User: The target is a type II toxin-antitoxin system HigB family toxin from a Poribacteria bacterium.

Target sequence: MHITGRNVLNKFAQKHPNDRSALNRWYNLMRQGIFTSFADLRKIFPYVNQIKVRKSRFNQPPKDEIWTVFNIGGNNVRLIASIQYAANEQRVTIDQILTHAEYDKGRWKE

Starting binder: QSYYEKLSDDYGVTKEDFKALMKMLEKIMGVKKISSKEAYKQLKKYFEKASEEVEKKGVISLSKARNLALEEIQKEAEKQ

Here is the predicted structure of the unmutated complex.
């Protein structure tokens, strides 16, 4: 898939060097992989989940979006992304990367 | 790699957003036509500033930083 939001990954890895190897593995699997559905994605990432998030886009009313949450480094890190599965798009957009503790606080939903 | 593709890869800018942003930057800078290179340089500054502002609130979020940057650019263009 094409990966968008690499700046988010790079910032997190710089602050959390112990998680860099697991994040690089995720990056390589996503970059090299072709996933046509969430079911295909779960074959490689068995603990991946989907959540519904209400998001505002610039100059648009808020709407519900499906966001994908990856577990990285066991339970240490949560990577939150949106995924475009269509054959002519094949894109993963990284929105946020959080420690397990930050994710559980729920502020990333705001 | 084109300047649009760099913005899309780093900040998730859509093609429609990029077209509108080019027009807004032309108003802000007082020019008839902005180059893609100059537009990239200006947009990167807005996005990095917005990312820092969102981080001060304890959030590293691509979508929040992008929305804040677009709002600031639109407001500045409307002042012209």
């Amino acid at each position: 898939m094409h990966i968008t939001g690499r700046n988010v990954l790079n910032k997190f890895a710089q602050k959390h060097p112990n998680d860099r190897s697991a994040l690089n593995r995720w990056y390589n699997l996503m970059r090299q992989g072709i996933f046509t559905s969430f079911a295909d994605l779960r074959k490689i990432f068995p603990y991946v989940n989907q959540i519904k998030v209400r998001k505002s886009r610039f100059n648009q009313p808020p709407k519900d979006e499906i966001w994908t949450v990856f577990n990285i480094g066991g339970n240490n890190v949560r990577l939150i992304a949106s995924i475009q599965y269509a054959a002519n798009e094949q894109r993963v957009t990284i929105d946020q990367i959080l420690t397990h503790a930050e994710y559980d606080k729920g502020r990333w939903k705001e | 790699q084109s300047y649009y593709e760099k913005l899309s890869d780093d900040y998730g800018v859509t093609k429609e957003d990029f077209k509108a942003l080019m027009k807004m930057l032309e108003k802000i800078m007082g020019v008839k036509k902005i180059s893609s290179k100059e537009a990239y340089k200006q947009l990167k500054k807005y996005f990095e500033k917005a990312s820092e502002e969102v981080e001060k609130k304890g959030v590293i979020s691509l979508s929040k930083a992008r929305n804040l940057a677009l709002e600031e650019i639109q407001k500045e263009a409307e002042k012209q």

Binding has not been measured, and every structure and outcome here is a model's prediction. What does the binder edit L62S do?

Expert: By the model, this variant is less likely to bind, so the starting design remains the baseline. Binder L62, in helix 4, nestles against target G5, V8 and D95, and its backbone hydrogen-bonds to that of D95. Serine keeps the backbone link and adds hydrogen bonds to the main chain of target I94 and D95, but gives up the packing.

Elsewhere, binder S8 and D9 gain backbone bonds to target G5 and R6, while binder S61 loses its bond to target D95. The new polar contacts apparently cannot replace leucine's nonpolar bulk.

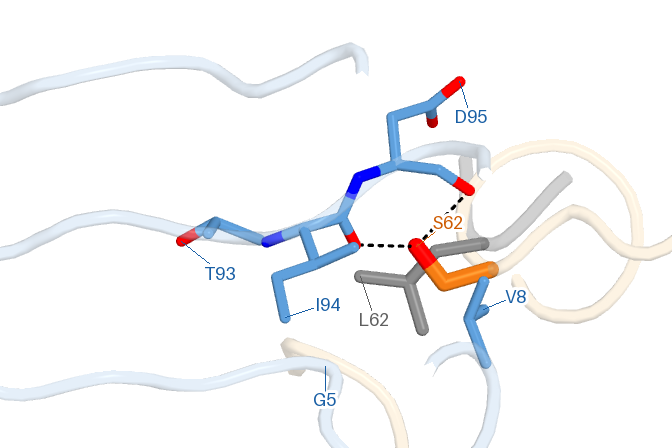
L62S beside target G5, V8, T93, I94 and D95, with the old side chain in gray, the new one in orange and target residues in blue. Dashes in these pictures mark polar contacts in a single prediction; a bond that most other predictions lack is treated as absent in the text.

User: What about E71F?

Expert: The predicted chance of binding is about the same, and the baseline stays. Binder E71, in helix 4, lies against target F58, and so does the phenylalanine. Binder V59 picks up a contact with target L98, while binder E55 loses its salt bridge to target K11. Two aromatic rings can pair well, but here a ring seems to offer no net advantage over glutamate's carbon stem.

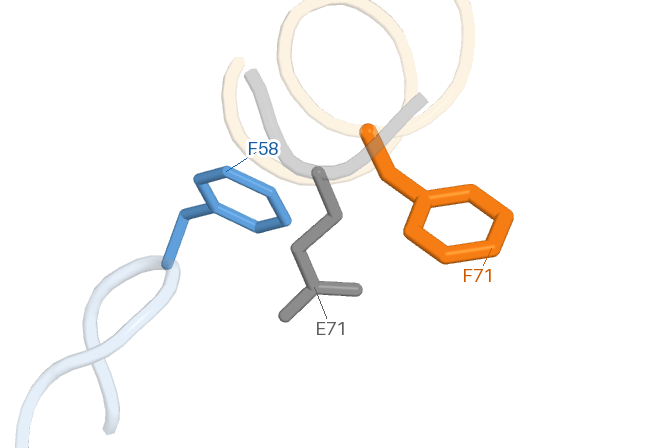
E71F next to target F58.

User: How does S8M fare?

Expert: The model finds it about as likely to bind as the baseline, so it is not adopted. Binder S8, in helix 1, only grazes target T4 and R91. The longer methionine rests against R91, but that added contact brings no evident benefit.

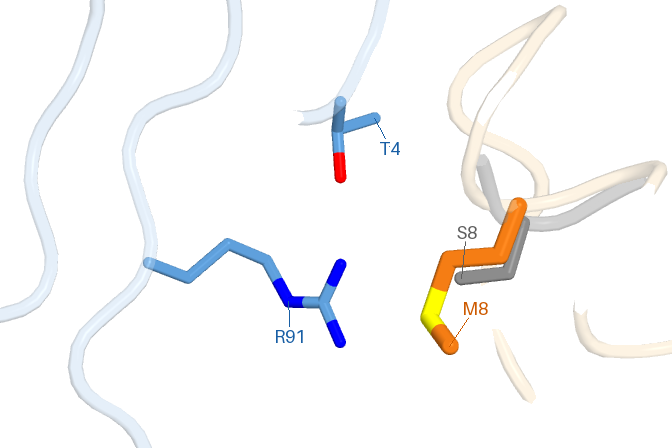
S8M with target T4 and R91.

User: And E71D?

Expert: Modelled binding is essentially unchanged, and E71 stays. Aspartate keeps the negative charge on a shorter side chain and still touches target F58, while binder D9 gains a backbone bond to target R6. With glutamate, phenylalanine and aspartate faring alike, position 71 looks tolerant of both size and charge.

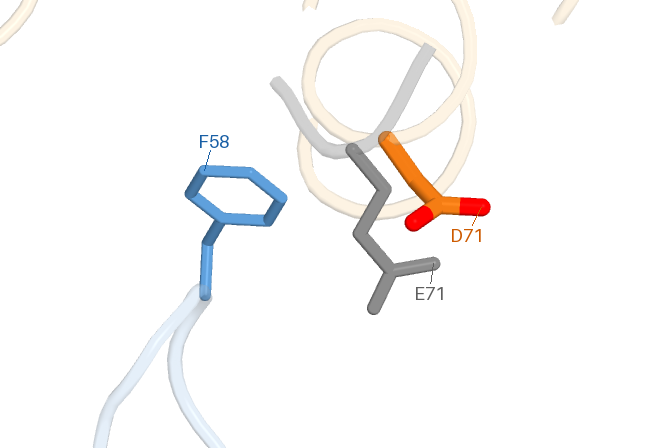
E71D alongside target F58.

User: What happens with D10E?

Expert: It makes no real difference to the predicted likelihood of binding, so the baseline holds. Binder D10, in helix 1, sits against target N7, whereas glutamate, one carbon longer, only brushes target G5 and N7. That suggests the side chain's packing here contributes little.

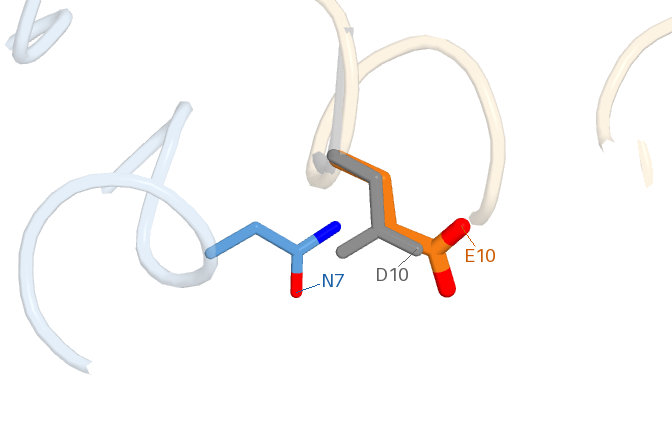
D10E near target N7.

User: What if G12Q and L70Y are made together?

Expert: The pair leaves the design less likely to bind, according to the model, and neither edit is kept. In the baseline, binder G12 lies in a loop just within reach of target T4, and binder L70, in helix 4, leans on target F58. The model cannot place the variant on the target reliably, so there are no new contacts to interpret. Replacing glycine may restrict the loop, and tyrosine may fit poorly beside F58, but this variant cannot separate the two.

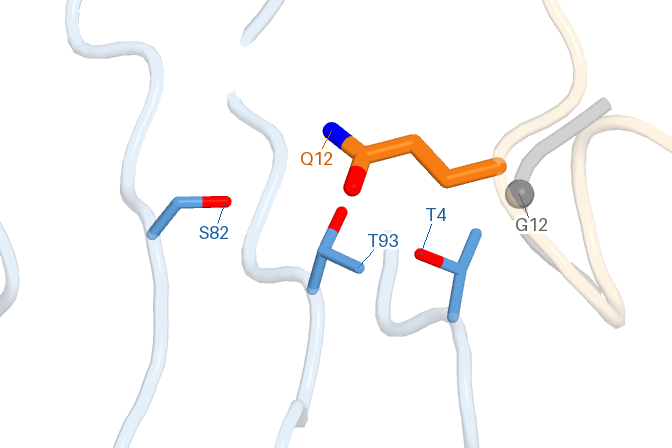
G12Q with target T4, S82 and T93.

User: What does L62K do?

Expert: Binding becomes far less likely in the prediction, and the edit is dropped. Leucine fits against target G5, V8 and D95, whereas the lysine variant has no dependable bound arrangement. Lysine might look like a partner for the acidic D95, but the probable cost is burying a charge in a snug, partly nonpolar site. Together with L62S, this suggests that binder position 62 needs a hydrophobic side chain.

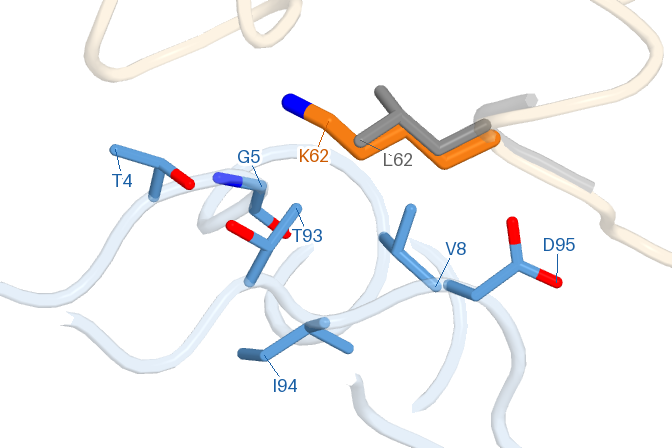
L62K among target T4, G5, V8, T93, I94 and D95.

User: How about A20Y?

Expert: This variant is more likely to bind, by the model, and becomes the baseline. Binder A20, in helix 2, has no consistent contact with the target, while the much larger tyrosine just reaches target F58. Binder D9 also gains packing and a backbone bond with target R6, and binder D10 gains a backbone bond with target N7, although the salt bridge from binder E55 to target K11 goes.

The tyrosine's own contact is light, so part of the benefit may come from helix 1 seating better against the target.

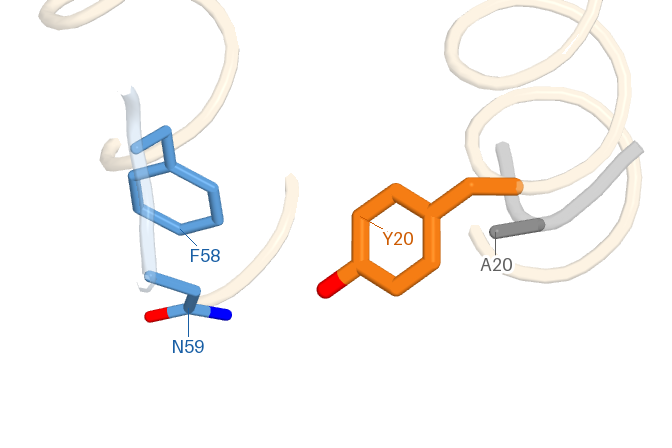
A20Y with target F58 and N59.

User: On that baseline, what does L70Y do alone?

Expert: The model rates it less likely to bind, so L70 stays. Tyrosine contacts target F58, as leucine does, and binder I60 gains a contact with target V8. However, binder D9 and D10 lose their newly gained contacts with target R6 and N7, and binder R66 comes near target K55, another positive charge. The bulkier ring may shift the binder enough to loosen helix 1.

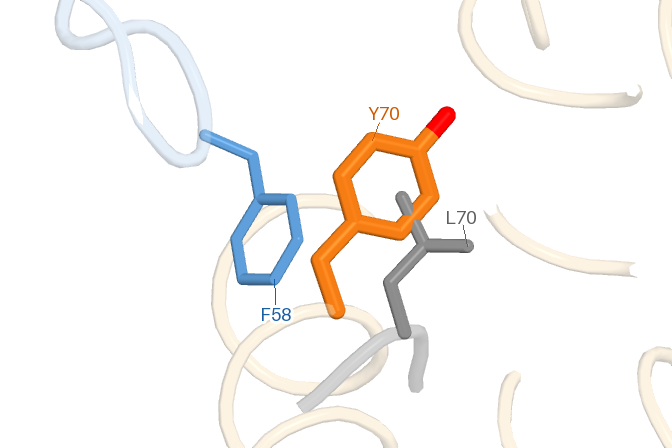
L70Y beside target F58.

User: And L70F?

Expert: It too lowers the predicted chance of binding and is set aside. Phenylalanine still meets target F58, and binder I60 again gains target V8. Binder D10 loses its backbone bond to target N7, binder Y11 loses its packing there, and binder V59 parts from target L98. Since both rings do worse, tyrosine's hydroxyl is unlikely to be the main problem. Leucine's smaller, branched shape seems to fit better.

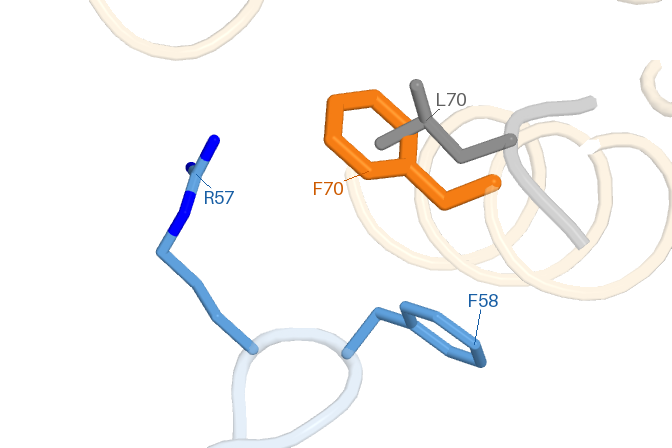
L70F with target R57 and F58.

User: What comes of combining N67D and Q74K?

Expert: The variant is computed to be less likely to bind, leaving the baseline as it is. Both edits are in helix 4. Binder N67 lies against target R57 and F58 and hydrogen-bonds to the backbone of target S56 and F58. Aspartate retains all of this except the S56 bond. At binder position 74, lysine touches F58 as glutamine does.

Elsewhere, binder E55 and I60 gain contacts with target K11 and V8, and binder V59 loses target E102. Asparagine's amide can donate hydrogen bonds that a charged aspartate cannot, which may matter, but neither edit is isolated here.

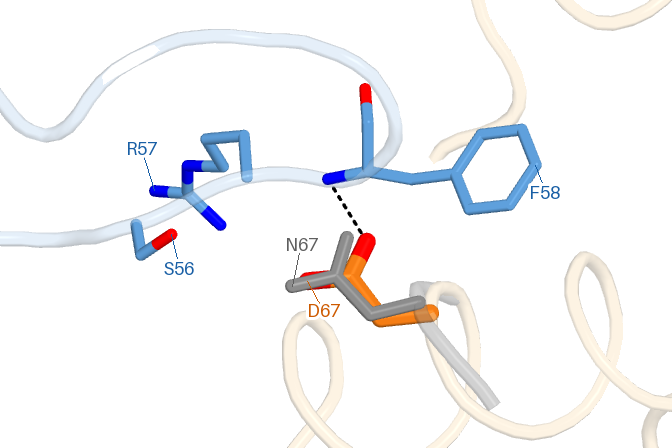
N67D against target S56, R57 and F58.

User: What about S8M together with I60L?

Expert: Together they make binding more likely in the model, and both join A20Y in the baseline. Binder S8 only skims target T4, G5 and R91, whereas M8 settles against target H2. In the loop before helix 4, binder I60 contacts target K11, and L60 reaches both K11 and V8.

Leucine branches farther from the backbone than isoleucine, which may help it cover the valine and the lysine's carbon chain. S8M alone is neutral on the starting design, but its contact differs here, so the gain belongs to the pair.

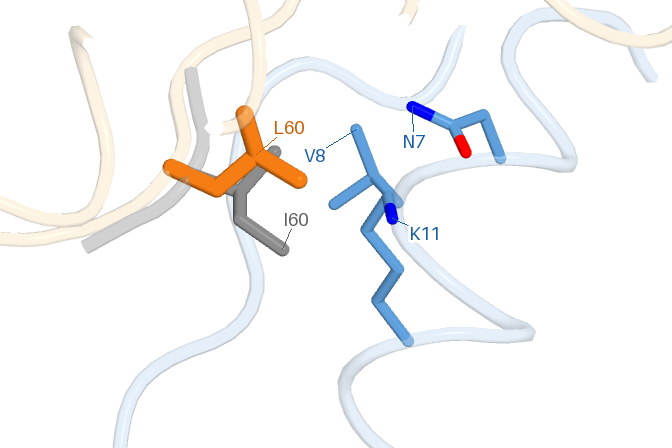
I60L with target N7, V8 and K11.

User: How does Y11F turn out?

Expert: Predicted binding holds about level, and Y11 is retained. Either ring at this helix 1 position rests on target N7, so the hydroxyl appears dispensable. Target K11 trades a salt bridge with binder E48 for one with binder E55, and binder D9 loses its packing against target R6, with no clear net effect.

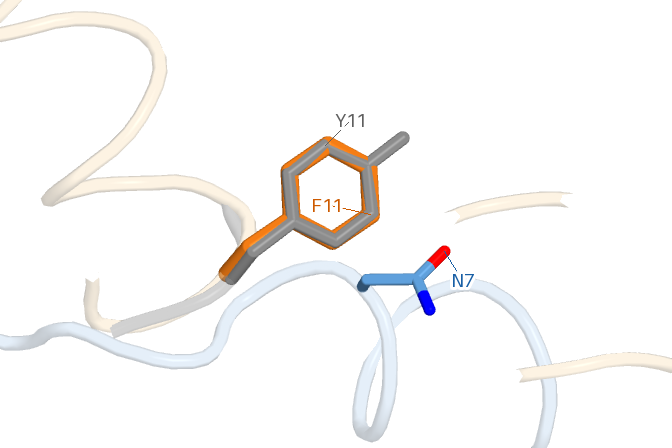
Y11F next to target N7.

User: And E71K with Q74K?

Expert: The variant is neither more nor less likely to bind, by the model, so it is not carried forward. Both binder lysines keep the contact with target F58, although the hydrogen bond from binder Q74 to target N59 disappears. Tolerance of a charge reversal fits the other results at position 71. This also hints that N67D is the costly half of the earlier pair, though Q74K is never tested alone.

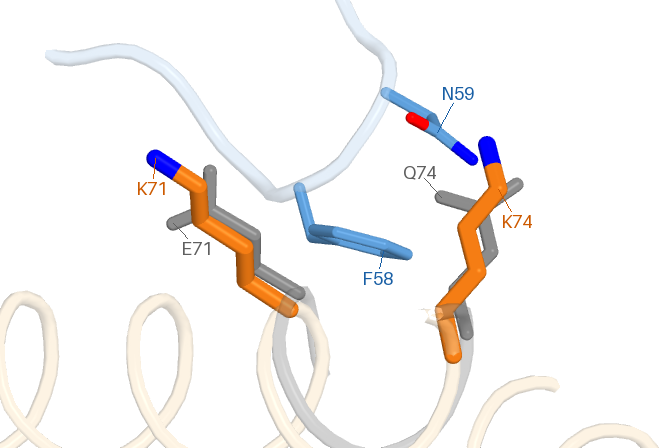
Q74K and E71K with target F58 and N59.

User: What does K15E in the binder do?

Expert: The computed likelihood of binding hardly moves, and the baseline stands. Neither lysine nor glutamate at this helix 2 position makes a lasting contact with the target, which probably explains why reversing the charge matters so little. Binder L62 loses a contact with target I94 without an apparent penalty.

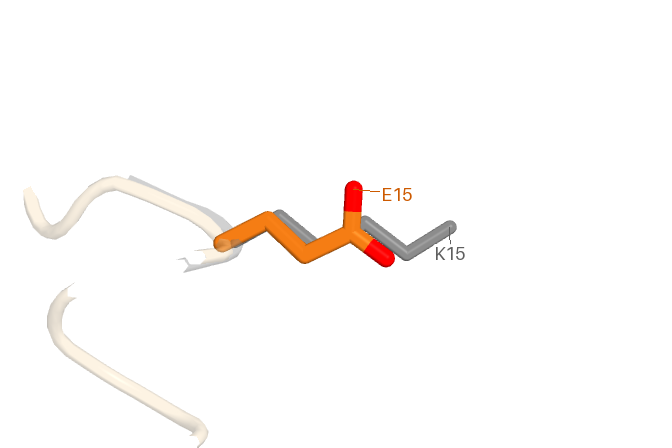
K15E in the binder, with no target residue close enough to be drawn.

User: What about R66K?

Expert: The model makes this variant more likely to bind, and it becomes the baseline. Binder R66, in helix 4, holds its positive charge close to target R57. Lysine is also positive, but it is shorter and has no persistent contact with the target. No new interaction appears, so the gain plausibly comes from easing repulsion.

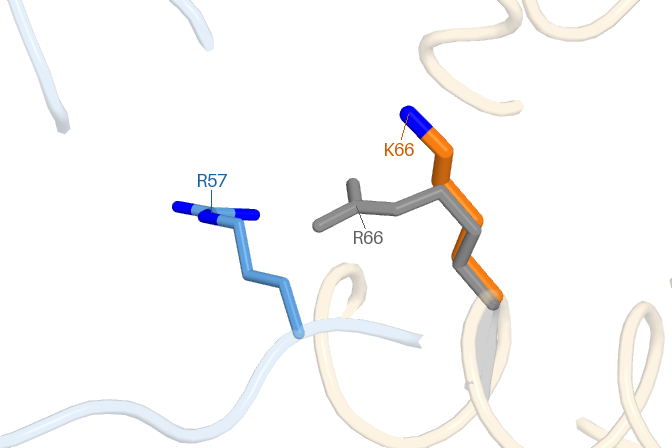
R66K near target R57.

User: Which design is best overall?

Expert: It is the one carrying S8M, A20Y, I60L and R66K. By the model, it is far more likely to bind than the starting design, and its interface is predicted with confidence.

Final binder: QSYYEKLMDDYGVTKEDFKYLMKMLEKIMGVKKISSKEAYKQLKKYFEKASEEVEKKGVLSLSKAKNLALEEIQKEAEKQ

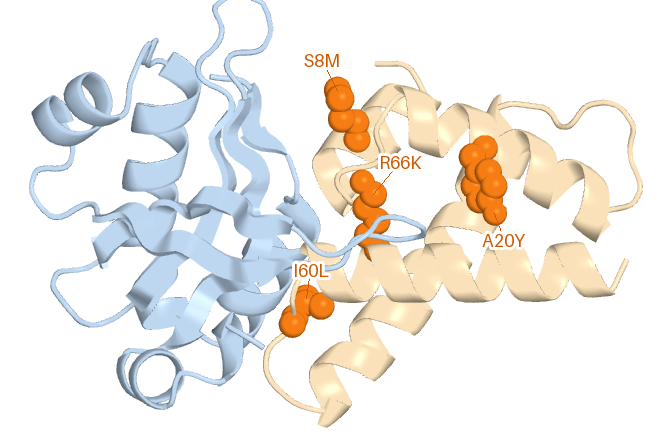
The whole final complex, with the target in pale blue, the binder in pale orange and the side chains that differ from the start as orange spheres.

User: What does this target want from a binder?

Expert: The predictions favor a hydrophobic anchor at binder position 62, where leucine fits against target G5, V8, I94 and D95. Binder S61, S63 and the backbone of L62 hydrogen-bond to target D95. Beside them, binder L60 covers target V8 and K11, and binder V59 meets target L98 and E102.

Target F58 is a second focus, surrounded by binder Y20, N67, L70, E71 and Q74. The model prefers tyrosine to alanine at 20, leucine at 70 and probably asparagine at 67, where it bonds to the target backbone. Position 71 accepts varied side chains.

Binder D9 and D10 hold target G5 through N7 largely by backbone hydrogen bonds, with a ring at binder position 11 resting on N7. Binder E48 and E55 pair with target K11 and K15, although salt bridges in this area come and go without tracking the outcome.

The predictions argue against a small polar or charged residue at binder position 62, aromatic rings at 70, and an arginine at 66 that brings its charge close to target R57.